# Designing a Minibinder Against a Flavobacterium DUF5615 Protein

A tyrosine sits near the end of the chain in the target, a DUF5615 domain-containing protein from Flavobacterium. It belongs to a strand whose exposed edge offers backbone hydrogen bonds to a partner, with helices on either side.

Target sequence: MKLLLDENLSWRMIKKLTPYFTEVVHASELKIIQPANDISIWNYAKKNGFTILSKDDDFEKIVLLKKAPPKLIYLKTYNLDTKKLVDLIIENKDKITEFIDSDENDIFEIYSN

Starting binder, 71 residues: QSLLEQALDLIEKYGLPLTEELIRLVREAAEAEEESKRFPPGPNGGSRVRFRNLRAFRRLYRAIYRQIRAQ

A model of the two together, with the target as the first chain:
């Protein structure tokens, strides 16, 4: 499973997530115009087989209008530090796998609390 | 602001006629949204998660934008 972290997520998450996923990259390291905008990130993910991980509701709209793939992991979390956010993602790794492999779903939402 | 609220705002903003098709698509999107909210809590009261299928909303937004372009 290949994850692309939106620029609003901490790049420090890469090292913590890499043991659990095939590849983890941050929007800031993509070979595209920087700072990366949402459409450019979406196009990169589509071309390179990434699933997008984001807190940003703009990606919800992009997936709606342009249709998956790429699919979106939509973090509906409030006020979590980086460690707690990483733990939440890892806790749900099996569900994320199920989501990515599904034919019917566009968005996987993860809530805090 | 939810996808449904945004869709309703677009309908109002552009004065789109409330055809039977548009009303049906709004209802179907609302039903899909309500169905998606029925998910079990996580183990030990942990994180809540849900899968979302955007098919109904995609149909609604395509119809909305098609009507906007026809104006």
């Amino acid at each position: 499973m290949k994850l692309l972290l939106d620029e609003n997520l901490s790049w420090r998450m890469i090292k913590k997530l890499t043991p659990y996923f095939t590849e983890v990259v941050h929007a800031s390291e993509l070979k595209i115009i920087q700072p990366a905008n949402d459409i450019s990130i979406w196009n990169y993910a589509k071309k390179n087989g990434f699933t997008i991980l984001s807190k940003d509701d703009d990606f919800e709209k992009i997936v709606l209008l342009k249709k998956a793939p790429p699919k979106l992991i939509y973090l509906k979390t409030y006020n979590l530090d980086t460690k707690k956010l990483v733990d939440l993602i890892i806790e749900n790794k099996d569900k994320i796998t199920e989501f990515i492999d599904s034919d019917e779903n566009d968005i996987f939402e993860i809530y805090s609390n | 602001q939810s996808l449904l609220e945004q869709a309703l705002d677009l309908i109002e903003k552009y004065g789109l006629p409330l055809t039977e098709e548009l009303i049906r698509l709004v209802r179907e999107a609302a039903e899909a949204e309500e169905e998606s909210k029925r998910f079990p809590p996580g183990p030990n009261g942990g994180s809540r998660v849900r899968f979302r299928n955007l098919r109904a909303f995609r149909r609604l937004y395509r119809a909305i934008y098609r009507q906007i372009r026809a104006q």

All structures and binding outcomes here are predictions, with no affinity measurements behind them.

The binder lays its own strand, around positions 47 to 52, against the target's D106 to Y111, Y111 being that tyrosine. Its first and third helices meet the target helix bearing E60, K61, L64 and L65. Each candidate is made from the best design so far, the incumbent, and compared with it.

## The strand edge and the neighboring helices

The first candidate swaps L to M at position 18, R to N at position 48 and F to L at position 57, leaving a binder predicted to be stronger. In the binder's strand, N48 keeps the arginine's backbone hydrogen bond and close contact with the target's Y111. Position 18 has no lasting target contact, and position 57 only grazes the target's L64, before and after. The binder's L3 now reaches the target's K61, and its R55 bonds to the backbone of the target's E104. No single swap can be credited, and all three enter the incumbent.

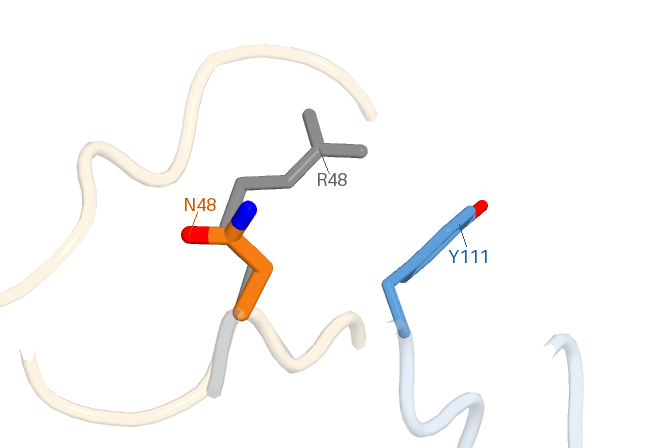
R to N at binder position 48 beside the target's Y111, with the old side chain gray, the new one orange and target residues blue. Only one of the repeated predictions is pictured each time, with dashes for its possible hydrogen bonds; the text follows the consensus of the predictions, so the two can differ.

With L to R at position 3, R to W at position 50 and R to L at position 58, the complex is likely far looser than the incumbent's. The model cannot place this candidate reliably. In the incumbent, L3 rests against the target's E60, K61 and L64, while R50 and R58 form salt bridges with the target's E109 and D106. Any of these replacements could be costly, and none is kept.

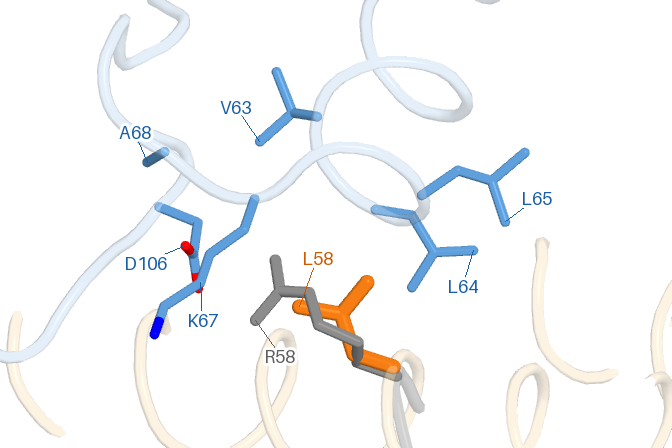
R to L at binder position 58, laid onto the earlier design's pose near the target's V63, L64, K67 and D106.

Next come G to A at position 45, R to N at position 62 and Y to L at position 65, and the result is a looser predicted binder. Positions 45 and 62 make no sustained target contact in either form, and both residues at 65 merely brush the target's L65. The contacts do not explain the decline, and the incumbent stands.

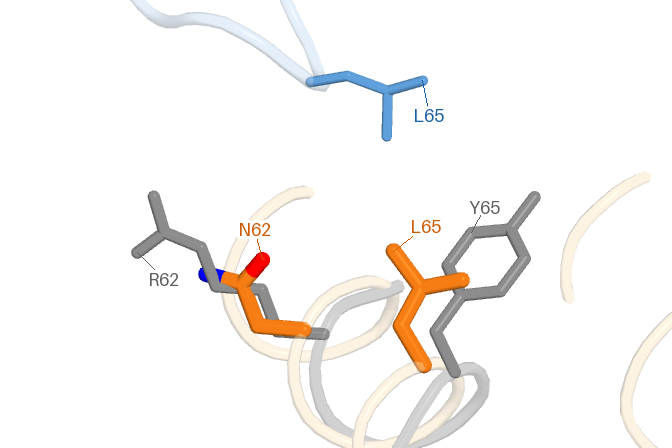
Y to L at binder position 65 and R to N at position 62, with the target's L65.

For V to R at position 26, G to A at position 45 and Y to W at position 61, predicted binding holds about steady. Position 26 stays clear of the target, and A45 just reaches the target's E91. On the binder's third helix, W61 covers the target's K61 and L64 as the tyrosine does, so either ring seems to fit. The swaps are not adopted.

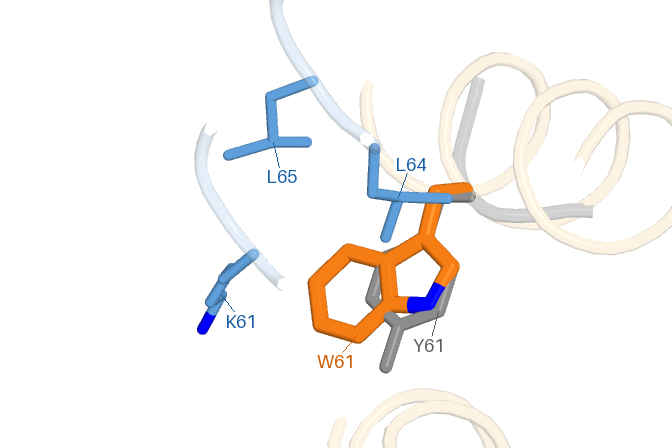
Y to W at binder position 61, with the target's K61, L64 and L65.

Combining P to Y at position 40, Y to W at position 61 and Q to A at position 67 leaves the binder stronger in prediction. Unlike the proline, Y40 lies against the target's K95, whose long hydrocarbon stem can support a ring. W61 extends to the target's L65, and position 67 remains off the interface. The binder's loop residues P43 and N44 also settle against the target's E91, although its Q6 loses a hydrogen bond to the target's K61. Since W61 brought no gain in the previous combination, Y40 is a plausible contributor, but it is not isolated. This candidate becomes the incumbent.

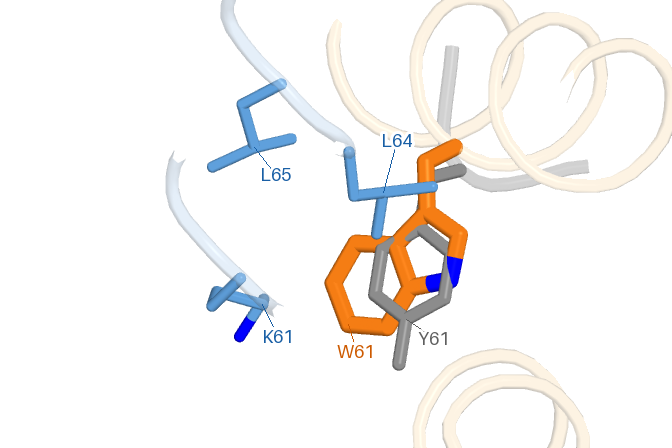
Y to W at binder position 61 in this combination, beside the target's K61, L64 and L65.

With R to D at position 58 alone, the complex is likely much looser. From the binder's third helix, the arginine donates hydrogen bonds to the backbone of the target's V63 and L64, lies along L64 and K67, and pairs with D106. The aspartate offers only a salt bridge to the target's K67. Backbone carbonyls and a carboxylate suit a long, positive hydrogen-bond donor, which probably explains the loss. R58 stays.

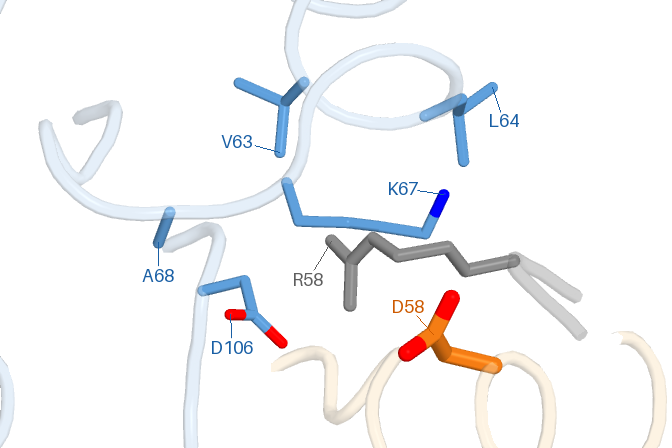
R to D at binder position 58, with the target's V63, L64, K67 and D106.

## The binder's loop, first helix and strand

The next candidate carries F to K at position 39, S to P at position 47 and W to Y at position 61, and is expected to bind more loosely. Positions 39 and 61 retain their partners. The binder's S47, however, hydrogen-bonds to the target's E91, N92 and N113, whereas proline only leans on the target's L88, Y111 and S112. The binder's G45 and G46 also lose their bonds to the target's N113. Proline lacks both a hydroxyl and a backbone NH, making it a reasonable suspect, and the candidate is dropped.

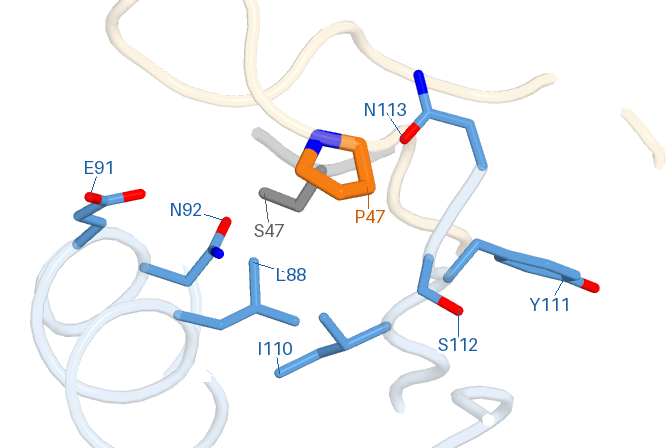
S to P at binder position 47, with target residues including L88, E91, N92 and N113.

For E to A at position 12, the computed verdict is improved binding. Neither residue, in the binder's first helix, makes lasting contact with the target. The binder's R50 gains a hydrogen bond to the target's Y111, but the contacts do not show why. Alanine favors helices, so a steadier fold is one possibility. The incumbent takes on A12.

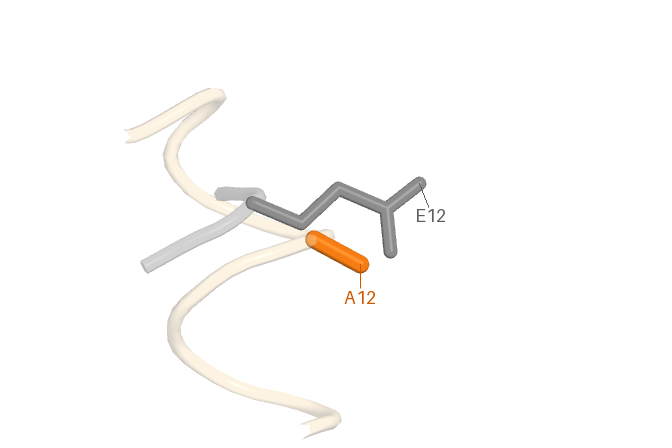
E to A at binder position 12, with no target residue near enough to be drawn.

Swapping V to E at position 49, F to R at position 51 and L to W at position 57 leaves a far weaker predicted binder, with no dependable bound arrangement. In the incumbent, V49 sits against the target's F108 and I110, F51 against its K95, F99, N105 and F108, and L57 skims its L64. Putting charges on the strand's largely hydrophobic contact face is the likely problem, although W57 may contribute. All three are discarded.

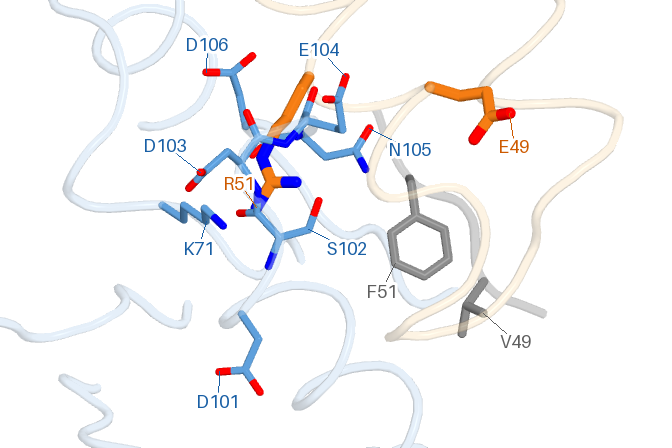
F to R at binder position 51 and V to E at position 49, laid onto the earlier design's pose, with target residues including D101 to D106.

With F to M at position 51, the complex is likely looser than the incumbent's. Methionine still meets the target's F99, N105 and F108 but loses its K95. Hydrophobicity alone is apparently insufficient, and a broad, rigid ring may fill this aromatic pocket better than a flexible chain. F51 is retained.

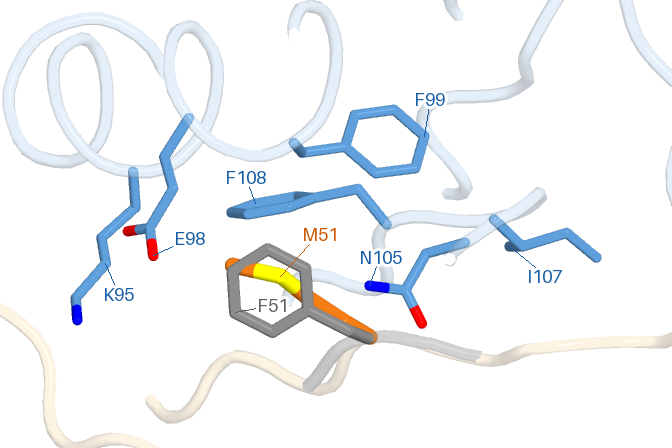
F to M at binder position 51, with target residues including K95, F99, N105 and F108.

Changing Y to F at position 40 gives a binder modelled as about as tight as the incumbent. Both rings rest on the target's K95, suggesting that the hydroxyl adds little. The incumbent keeps Y40.

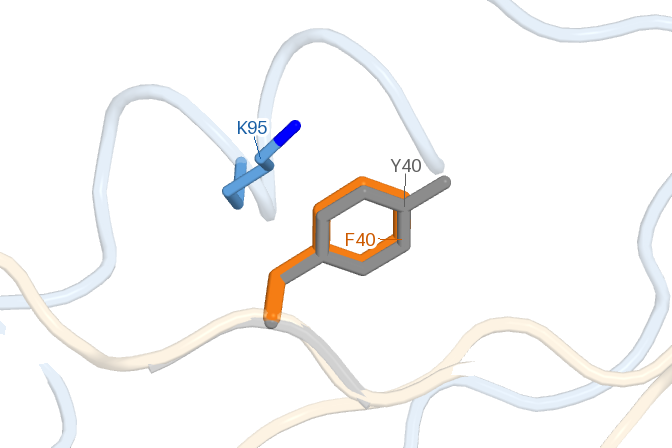
Y to F at binder position 40, beside the target's K95.

For R to G at position 50, predicted binding worsens. Glycine preserves the backbone pairing with the target's E109 but gives up the salt bridge and side-chain contact there, along with the hydrogen bond to the target's Y111. Its flexibility may also unsettle the strand. Backbone pairing seems to benefit from side-chain support, and R50 remains.

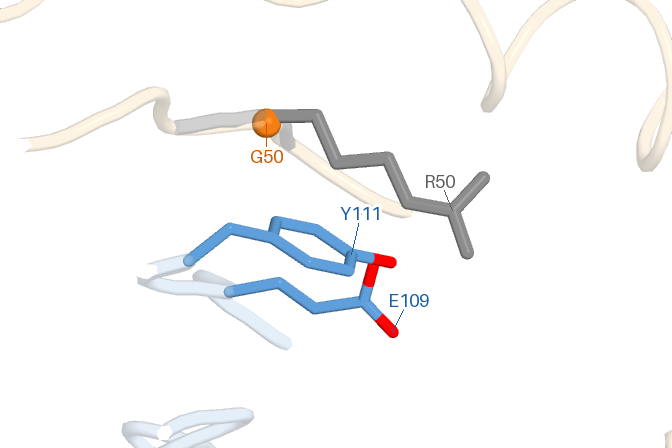
R to G at binder position 50, with the target's E109 and Y111.

## The two ends of the paired strand

Together, Q to D at position 6, F to A at position 39 and S to T at position 47 leave the binder much weaker in prediction. Position 6 loses a faint contact with the target's K61, and A39 no longer reaches the target's Y111. Despite its hydroxyl, T47 makes none of the serine's bonds to the target's E91, N92 and N113. The binder's Y40, N44 and G45 lose contacts too, suggesting that the loop shifts. The responsible swap is unresolved, and none is kept.

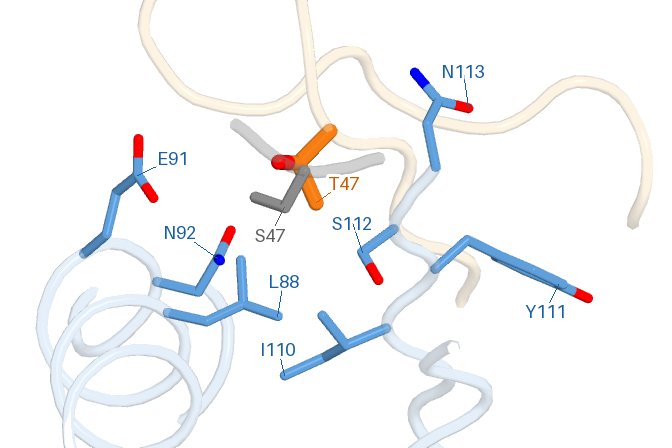
S to T at binder position 47, with target residues including E91, N92 and N113.

With Y to W at position 40, G to N at position 45 and R to F at position 62, the complex is likely looser. W40 still meets the target's K95, N45 keeps the backbone bond to its N113, and F62 presses more fully against its L65. Yet the binder's Y65 loses that same leucine, and its S47 loses bonds to the target's E91 and N113. The larger side chains may displace useful neighbors. The incumbent is unchanged.

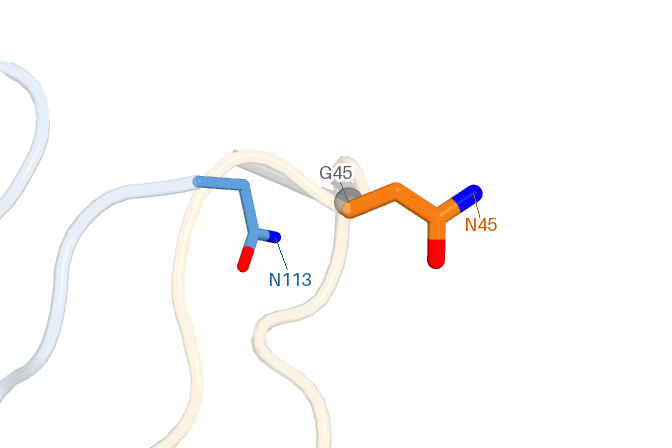
G to N at binder position 45, beside the target's N113.

Another candidate bears G to S at position 42, L to W at position 57 and R to T at position 58, and is predicted to bind far more loosely. S42 gains a hydrogen bond to the target's E91, but W57 and T58 make no sustained contact, and the binder's L3 leaves the target's E60 and L64. Losing the arginine's network fits the earlier result with aspartate, though the other swaps may share the cost. The candidate is set aside.

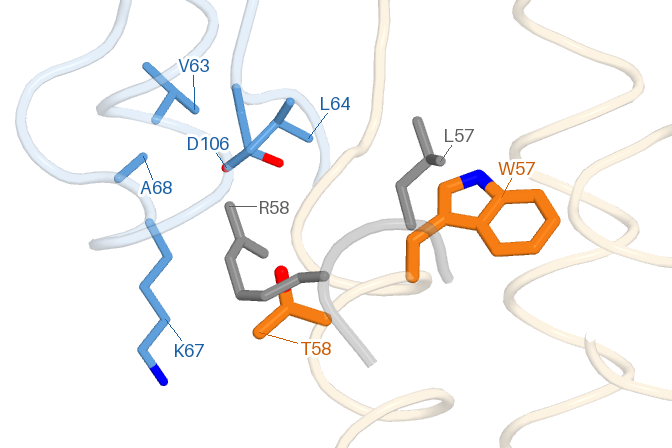
R to T at binder position 58 and L to W at position 57, with the target's V63, L64, K67 and D106.

For P to L at position 43, V to G at position 49 and L to F at position 54, computed binding worsens sharply. Position 43 loses the target's E91, and G49 only skims the target's F108 and I110, which the valine covers. F54 keeps most of the leucine's partners but trades the target's V63 for E60. The binder's G45, G46 and S47 also lose their bonds to the target's N113. A gap left at position 49 is one plausible cause, and the swaps are rejected.

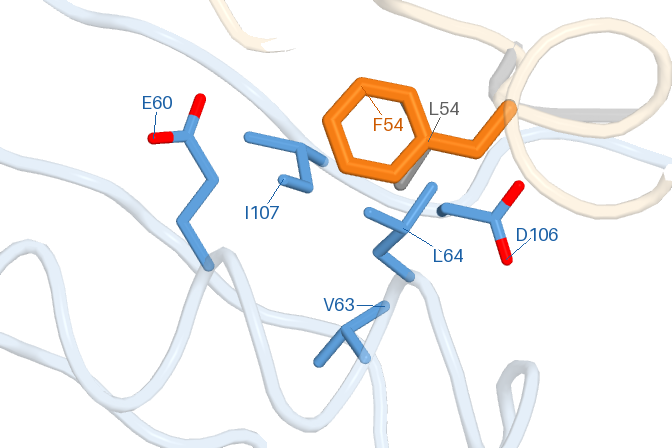
L to F at binder position 54, with the target's E60, V63, L64, D106 and I107.

The single swap of N to K at position 53 leaves a far weaker predicted binder, whose placement on the target is uncertain. Just beyond the binder's strand, N53 hydrogen-bonds to the backbone of the target's E104. Lysine might seem suited to this acidic loop, but the short amide probably supplies a bond or turn geometry that it cannot reproduce. N53 stays.

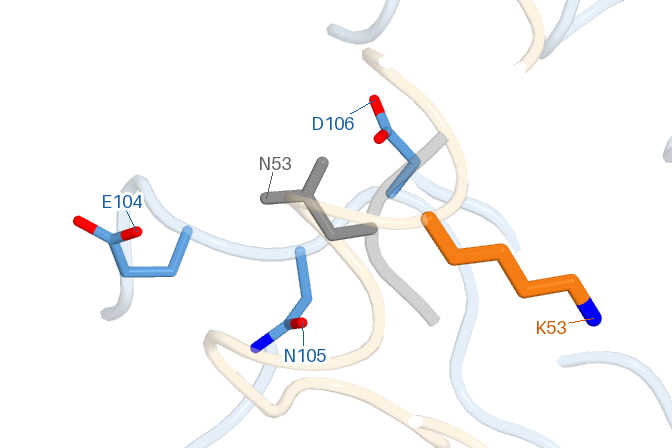
N to K at binder position 53, laid onto the earlier design's pose beside the target's E104, N105 and D106.

With F to V at position 39, R to Q at position 52 and L to A at position 54, the complex is likely much looser. V39 loses the target's Y111. Q52 preserves the strand pairing, but the salt bridges to the target's E60 and E109 become neutral hydrogen bonds. A54 keeps the target's L64 and D106 while losing V63 and I107. These losses may add up, and the incumbent holds.

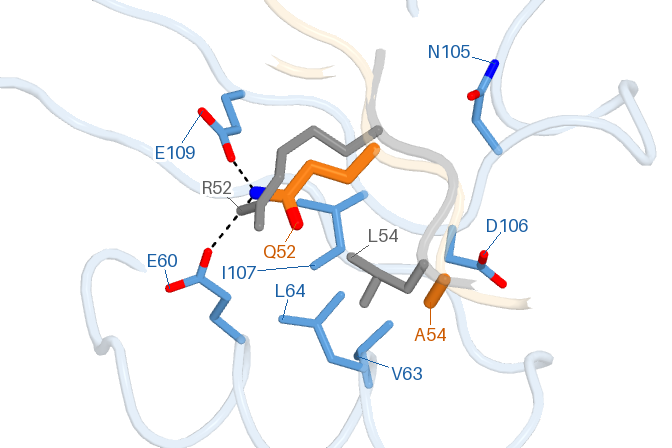
R to Q at binder position 52 and L to A at position 54, with target residues including E60, V63, I107 and E109.

## What the target asks of a binder

The best design is the incumbent that acquired A12, and it also carries M18, Y40, N48, L57, W61 and A67. It is predicted to bind far better than the start, with a confidently modelled interface.

Final binder: QSLLEQALDLIAKYGLPMTEELIRLVREAAEAEEESKRFYPGPNGGSNVRFRNLRALRRLWRAIYRAIRAQ

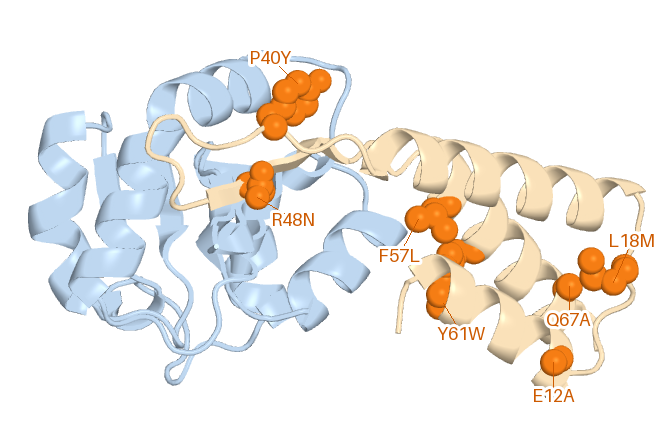
The final complex, with the target pale blue, the binder pale orange and side chains that differ from the start as orange spheres.

The predictions favor a binder strand paired with the target's D106 to Y111. One face needs hydrophobic side chains, with V49 against the target's F108 and I110 and an aromatic ring at 51 against its F99 and F108. The other face suits arginines at 50 and 52, which pair with the target's E109 and, from 52, E60. Beyond the strand, the favored binder residues are N53 for the target's E104 backbone, L54 for its V63, L64 and I107, and R58 for its D106 and nearby backbone carbonyls. Single swaps support positions 50, 51, 53 and 58, while the evidence for 49, 52 and 54 comes from combinations.

Around this core, the models favor the binder's F39 against the target's Y111, Y or F at 40 against its K95, and S47 in a glycine-rich loop near its E91, N92 and N113. The binder's L3 and an aromatic residue at 61 cover the target's L64, and alanine is preferred to glutamate at binder position 12, away from the interface. The predictions argue against charges on the strand's hydrophobic face, glycine within the strand, lysine at 53, replacing S47 and, above all, giving up R58.